Mutational analysis of a minibinder against an acyl-CoA thioesterase

The target was an acyl-CoA thioesterase from Ignavibacteria.

Target sequence: MYKSKRKINFYDCDPAGILFYAKIYELCHSAYEEMIQSFDLKEDYWSNEDYIVPIIHSEATYHKPFVYNSFAVIELAVESISSSAFKLAYACKNENGNLCVEVKTTHVFVDKKTWKKKQIKDDVRAGLFHHINK

Starting binder sequence: GIGPGDQILRIPISEDLFRFFATHGAEFMRDLRRAAANDDPDVPAPIRAVARRLRAAGAAVARIDDDDVEVSPDDAGRYVLSFRLRPEVLRGN

Folding the sequences together gives this model.
């Protein structure tokens, strides 16, 4: 599991001072970027000549609001791994430890030249298994 | 996700088999297909056991897409190997 902490800024919120629903994906993506950074990959995961890793599915379930000028604690786990795809689960908690939002995303390795699915790179795959909930 | 007519077969596995899938996923799939096709005794016993479970469920193992095989923890934190068995993989289709 990877853990990240994010401030909810005024400009992330709607007029009621509540995190705009779509902003949760940006907060989660920042945690995903931090987790990938922790893998210490030799290549740039985000910009290389071999592959890209698009998100092909995302969903969010909202239980409690986040308010401006508070913090979200994002607990990121790898939910499952296959040959070319992996799933991430985000438990987004307030400072009191209450679950506010759950996010799930599906990611697929794609060959840049052929635009076909390809196997997850071995070093990325090893990093992902480190954060699979066990 | 699960589509219409798909079945999910979940097989609890050891930590050793989980780590082998994690690091040698392509080799695992080759071994699985060999065990399912030939009962190949050179395939490790844990993989042959998985192949037997798939055959007992009616799965044409050679037709299983590598991306329809995934590992995850269960609710108790044990390792589970999951097979999405599409209609074209199941016998009798």
């Amino acid at each position: 599991m990877y853990k990240s902490k994010r401030k909810i800024n005024f400009y992330d919120c709607d007029p009621a001072g509540i995190l705009f629903y779509a902003k949760i994906y940006e907060l989660c993506h920042s945690a995903y970027e931090e987790m990938i950074q922790s893998f210490d990959l030799k290549e740039d995961y985000w910009s290389n000549e071999d592959y890209i890793v698009p998100i092909i599915h995302s969903e969010a379930t909202y239980h409690k609001p986040f308010v401006y000028n508070s913090f979200a604690v994002i607990e990121l786990a790898v939910e499952s791994i296959s040959s070319s795809a992996f799933k991430l689960a985000y438990a987004c908690k307030n400072e009191n430890g209450n679950l506010c939002v759950e996010v799930k995303t599906t990611h697929v390795f794609v060959d840049k030249k052929t635009w076909k699915k390809k196997q997850i790179k071995d070093d990325v795959r090893a990093g992902l298994f480190h954060h699979i909930n066990k | 996700g699960i589509g219409p007519g798909d079945q999910i077969l979940r097989i609890p596995i050891s930590e050793d088999l989980f780590r082998f899938f994690a690091t040698h996923g392509a080799e695992f799939m080759r071994d699985l297909r060999r065990a399912a096709a030939n009962d190949d005794p050179d395939v490790p016993a844990p993989i042959r056991a998985v192949a037997r479970r798939l055959r007992a469920a009616g799965a044409a193992v050679a037709r299983i897409d590598d991306d329809d095989v995934e590992v995850s923890p269960d609710d108790a934190g044990r390792y589970v190997l999951s097979f999405r068995l599409r209609p074209e993989v199941l016998r009798g289709n």

All structures and outcomes reported here reflect a computed view of the interface, and none was measured in the laboratory.

Following the mutations G1→Q and D67→H, predicted binding was greatly reduced relative to the starting design. Binder G1 had made no stable target contact, whereas D67, in a binder loop, had hydrogen-bonded to target S82 and S84 and to the backbone of S83 and S84. The variant could not be placed reliably on the target. Loss of the aspartate was the likelier cause, although the mutations were not separated.

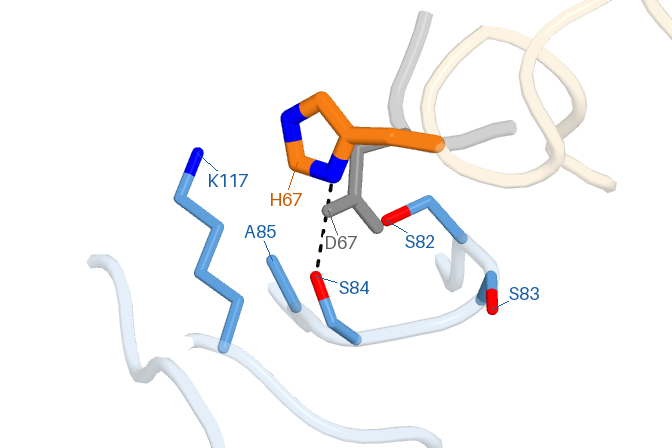
D67→H near target S82, S83, S84 and K117, with the old side chain in gray, the new one in orange and target residues in blue. These views use one predicted model apiece and draw its polar contacts as dashes; the text counts only contacts that most of the models share.

The mutation F21→W was made in the binder's first helix, and the predicted outcome was a decline in binding. F21 had formed a backbone hydrogen bond to target R125. The larger indole ring may have been hard to accommodate, but the modelled complex was too uncertain to show this.

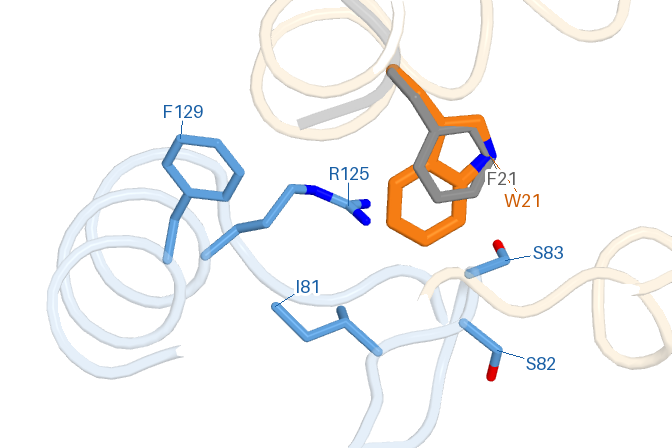
F21→W with target I81, S82, S83, R125 and F129.

Once F18→A was introduced into the same helix, the binder was predicted to bind much more tightly. F18 had rested against target F129 and I132, and alanine kept only the F129 contact. Elsewhere, binder T23 gained contact with target A126 and binder Y79 with target F129, although D67 lost part of its hold on the target's serine loop, S82 to S84. Removing the bulky ring probably let the surrounding surface settle against the target helix. This variant became the current lead.

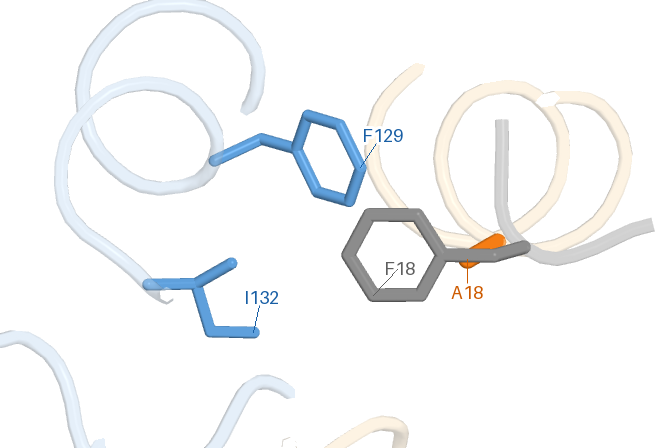
F18→A with target F129 and I132.

Relative to the current lead, D67→V with V71→I gave a much poorer predicted binder. In the lead, D67 hydrogen-bonded to target S84 and formed a salt bridge with target K117, while V71, in the binder's second strand, paired backbone to backbone with target I81. No dependable binding arrangement emerged for the variant. Valine cannot supply the polar interactions of aspartate, which may explain the loss, but the added bulk at position 71 could also have contributed.

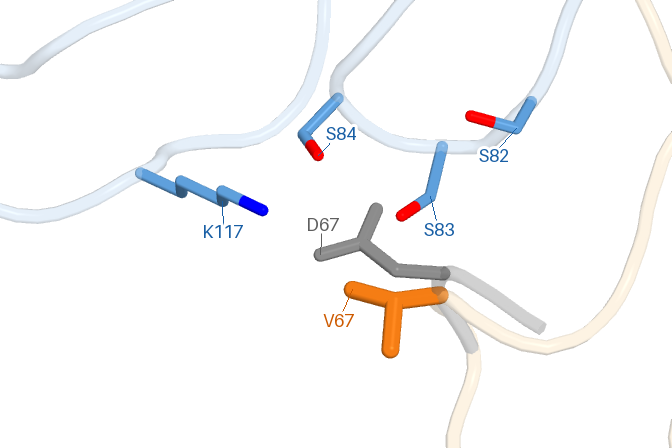
D67→V with target S82, S83, S84 and K117.

Following D42→R and S72→K, predicted binding was essentially unaltered, and neither mutation was kept. Binder loop position 42 had no persistent target contact with either residue, and lysine at strand position 72 lay against target S80 as serine had. Binder D67 regained hydrogen bonds to target S82 and S83, and contact with target I132 passed from binder P73 to V71, without net benefit.

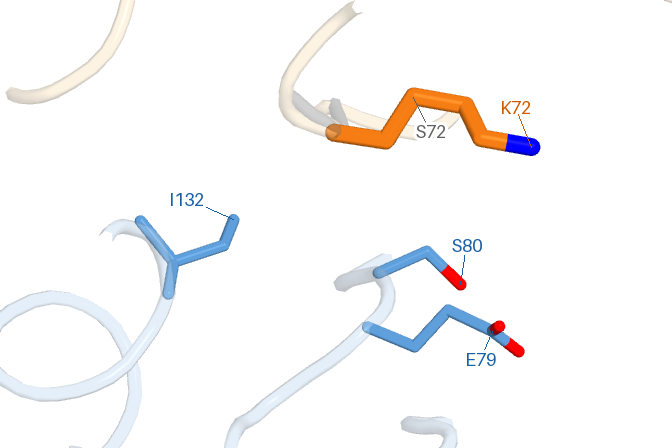
S72→K with target E79, S80 and I132.

The mutations A18→M and R19→F were made in the first helix, and the outcome was a steep decline in predicted binding. Both original residues had contacted target F129. Methionine still did, but the new phenylalanine found no stable partner. The contacts of binder T23 with target A126 and binder Y79 with target F129 disappeared, despite gains at binder D67 and V71. Because those same contacts had appeared with F18→A, renewed bulk at position 18 was a plausible cause, though its effect could not be separated from the loss of R19.

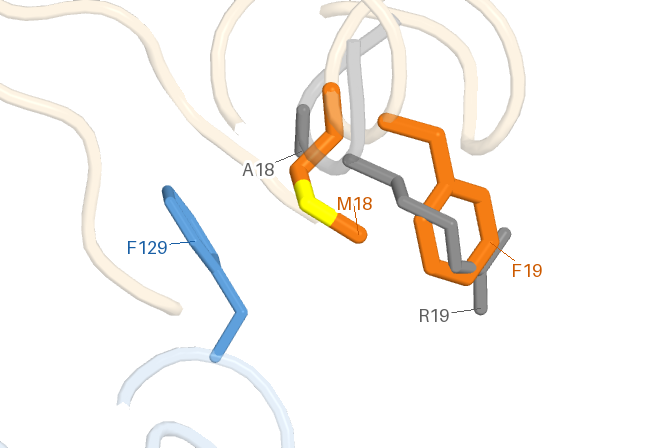
A18→M and R19→F with target F129.

Once D67→L was introduced, the binder was expected to bind far more loosely. The hydrogen bonds to target S84 and the salt bridge to target K117 were lost, and leucine made no lasting contact in their place. New packing of binder F21 against target S82 and binder V71 against target I81 did not compensate. Leucine resembles aspartate in branching but is nonpolar, suggesting that this site depended on polar chemistry.

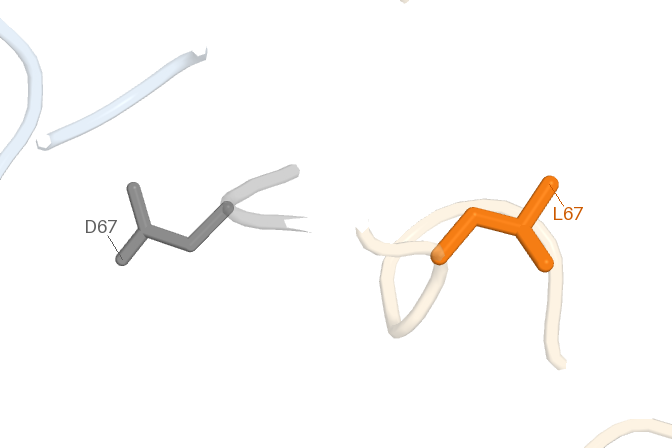
D67→L, with the previous binder superimposed on the new pose and no target residue near enough to be drawn.

Compared with the current lead, Y79→S in the third strand produced a much poorer binder in the prediction. The tyrosine had packed against target F129 and I132, whereas serine only grazed target N133. A regained hydrogen bond from binder D67 to target S82 did not offset this. Serine was probably too small and polar to cover the hydrophobic patch.

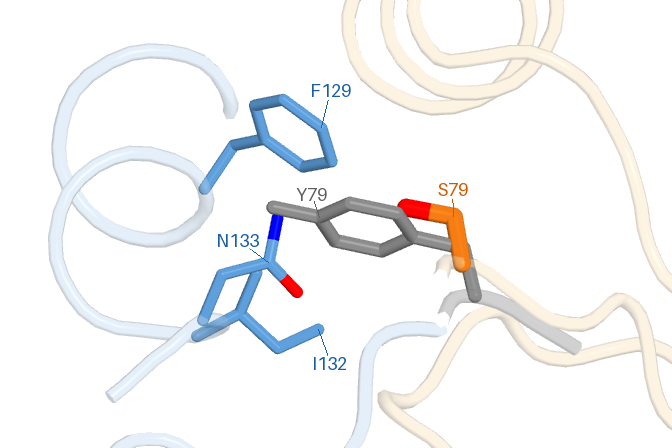
Y79→S with target F129, I132 and N133.

Following E70→P in the second strand, modelled binding was reduced. Glutamate had lain against target S80 and S82, while proline made only glancing contact with S80, I81 and S82. Binder D67 engaged the serine loop more fully, but the variant still ranked lower. Proline restricts the backbone and lacks an amide hydrogen, so it may also have distorted the strand beside the pairing of binder V71 with target I81.

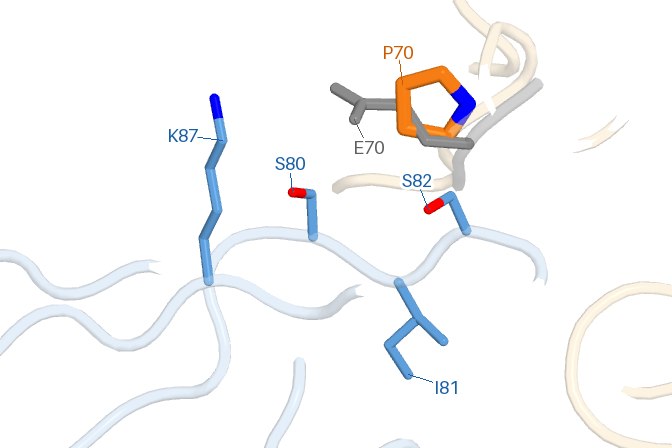
E70→P with target S80, I81, S82 and K87.

The mutations S72→M and P73→I were made further along that strand, and the outcome was an improvement in predicted binding. Each position kept its partner, with M72 against target S80 and I73 against target I132. Binder D67 recovered hydrogen bonds to target S82 and the S83 backbone and packed against S84, while binder E70 lost contact with target S82. Isoleucine suits both a strand and a hydrophobic neighbour, so the segment may have been better seated, but neither mutation could be credited alone. Both were carried forward with F18→A in the current lead.

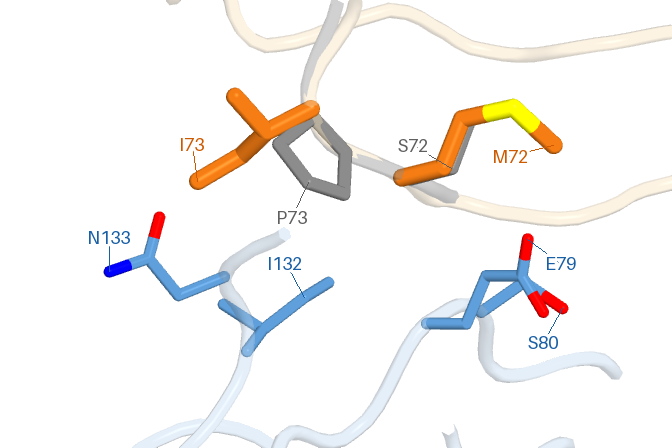
S72→M and P73→I with target E79, S80, I132 and N133.

Once G25→N was introduced into the second helix, the binder was predicted to bind more tightly. Glycine had only brushed target R125. Asparagine hydrogen-bonded to target S83 and Q119 and packed against S83 and R125, although the backbone hydrogen bond from binder F21 to target R125 was lost. An amide can both donate and accept hydrogen bonds, which probably suited this polar edge of the site. The mutation was added to the current lead.

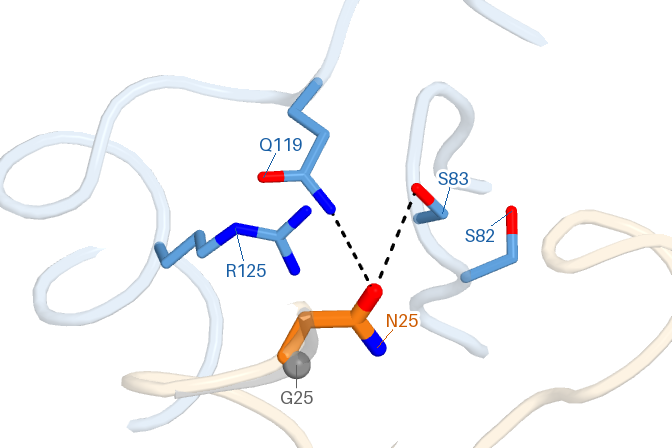
G25→N with target S82, S83, Q119 and R125.

Relative to the current lead, F21→Y gave a roughly equivalent predicted binder and was not retained. F21 now made only marginal contact with target I81 and R125, and tyrosine extended that light contact to S82 and S83. The added hydroxyl appeared to be tolerated without finding a hydrogen-bonding partner on the target.

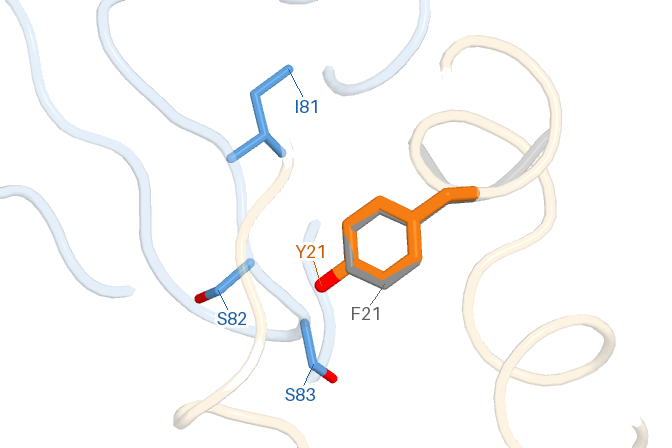
F21→Y with target I81, S82 and S83.

Following D67→T, predicted binding was sharply reduced. The aspartate had hydrogen-bonded along target S82, S83 and S84 and paired with target K117, whereas threonine merely skimmed the serines. Binder N25 also lost its hydrogen bond to target S83, while binder E70 regained contact with target S82. Polarity alone seemed insufficient, since threonine has neither the charge nor the reach of aspartate.

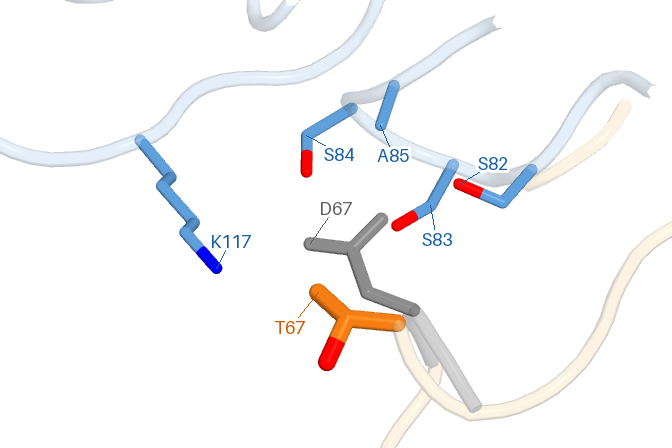
D67→T with target S82, S83, S84 and K117.

The mutation N25→Q was made, and the outcome was a large decline in computed binding. Glutamine still packed against target S83 and hydrogen-bonded to its backbone, but the bond to target Q119 and the packing against target R125 were lost. A new contact between binder I73 and target N133 did not make up for them. The extra methylene probably carried the amide past the point where it could bridge target S83 and Q119.

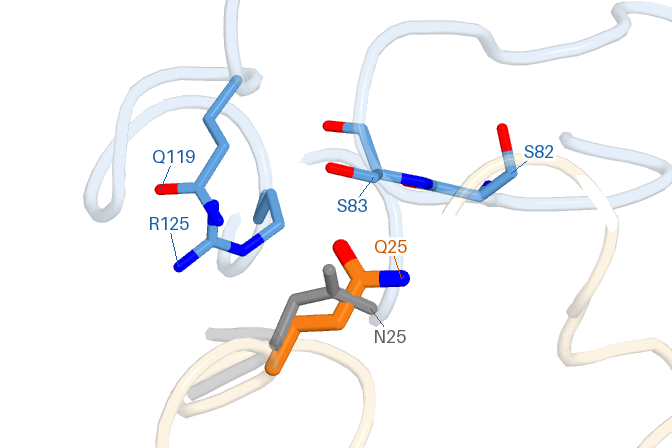
N25→Q with target S82, S83, Q119 and R125.

Once D67→E was introduced, the binder was predicted to bind more loosely. Glutamate preserved the hydrogen bonds and packing at target S84 but lost the bonds to S82 and S83 and the salt bridge to K117. Binder N25 also lost its hydrogen bond to target S83. The penalty was milder than with threonine or leucine, suggesting that the carboxylate remained useful but fitted the loop less well on a longer side chain.

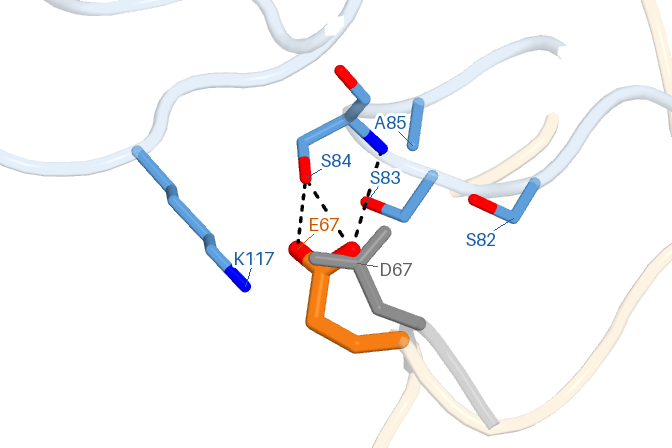
D67→E with target S82, S83, S84 and K117.

Against the current lead, T23→S combined with D67→E gave a far poorer predicted binder. T23, in the first helix, had packed against target A126, whereas serine made only faint contact with target D122 and R125. Glutamate again hydrogen-bonded only to target S84, and binder N25 lost its bond to target Q119. The decline exceeded that for D67→E alone, which suggested that the threonine methyl group helped seat the helix, at least in this background.

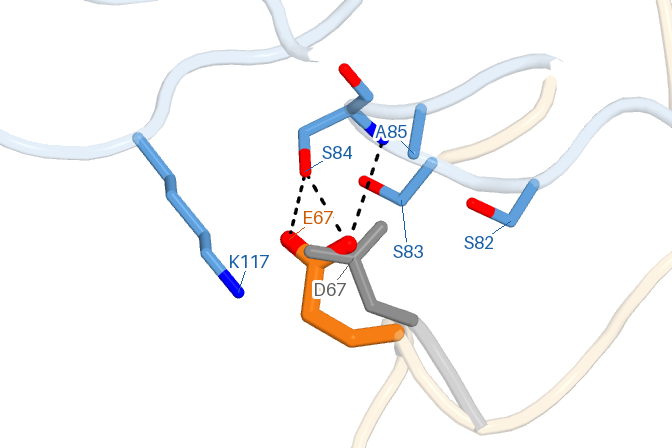
D67→E in the variant also carrying T23→S, with target S82, S83, S84 and K117.

Following V71→F, modelled binding was greatly reduced. The backbone pairing with target I81 persisted, but the side chain left I81 to pack against target F129 and I132, and binder I73 gained contact with target N133. These contacts did not readily explain so large a loss. The ring may have crowded a patch already occupied by binder A18, I73 and Y79.

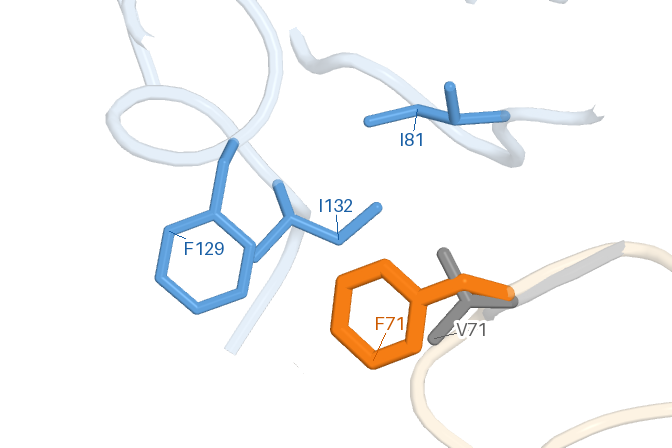
V71→F with target I81, F129 and I132.

The mutations I73→L and Y79→F were made together, with no appreciable change in predicted binding, and the current lead was kept. Where I73 had packed against target I132, leucine only grazed target E79, I132 and N133. Phenylalanine at binder position 79 kept the contact with target F129 and added I132 and N133. The two effects may have cancelled, and the tyrosine hydroxyl appeared dispensable in this combination.

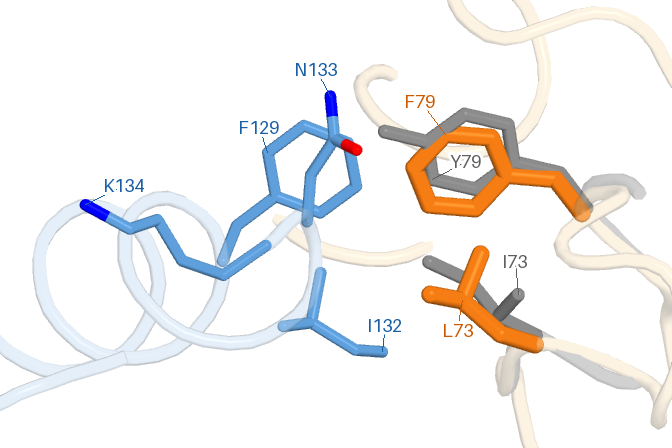
I73→L and Y79→F with target F129, I132, N133 and K134.

The best design overall carried F18→A, G25→N, S72→M and P73→I. It was predicted to bind far better than the starting design, and its interface was modelled with confidence.

Final binder sequence: GIGPGDQILRIPISEDLARFFATHNAEFMRDLRRAAANDDPDVPAPIRAVARRLRAAGAAVARIDDDDVEVMIDDAGRYVLSFRLRPEVLRGN

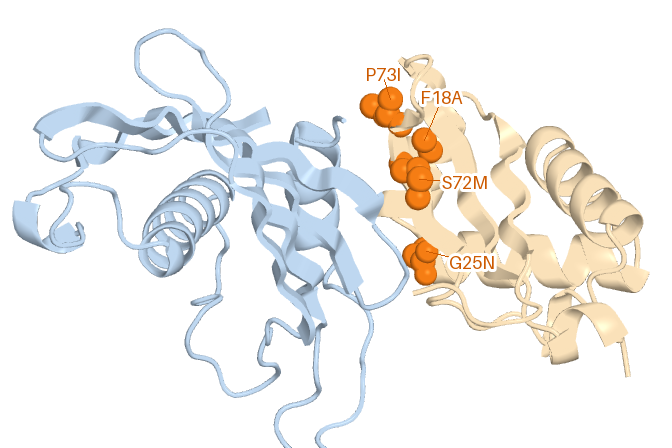
The final complex, with the target in pale blue, the binder in pale orange and side chains that differ from the starting design as orange spheres.

Taken together, the predictions favored short, precisely placed polar side chains at the target's serine loop. Aspartate at binder position 67 engaged target S82, S83, S84 and K117, and asparagine at position 25 bridged target S83 and Q119. Every variant replacing D67 ranked lower, and lengthening either residue by a methylene weakened predicted binding. Along the target strand, the predictions favored a compact valine at binder position 71, paired with target I81, and glutamate over proline at position 70, which in the final design hydrogen-bonded to target S80 and formed a salt bridge with K87. Binder M72 and I73 were favored as a pair against target S80 and I132.

At the hydrophobic surface formed by target A126, F129 and I132, the predictions favored a small residue at binder position 18, threonine at 23 and an aromatic ring at 79. Binder R19 and A22 also lay against target F129, although neither was varied alone. The changes to avoid, according to the predictions, were large side chains at binder positions 18 and 71, tryptophan at 21, proline at 70, a small polar residue at 79, and any of the tested departures from the length or chemistry of N25 and D67.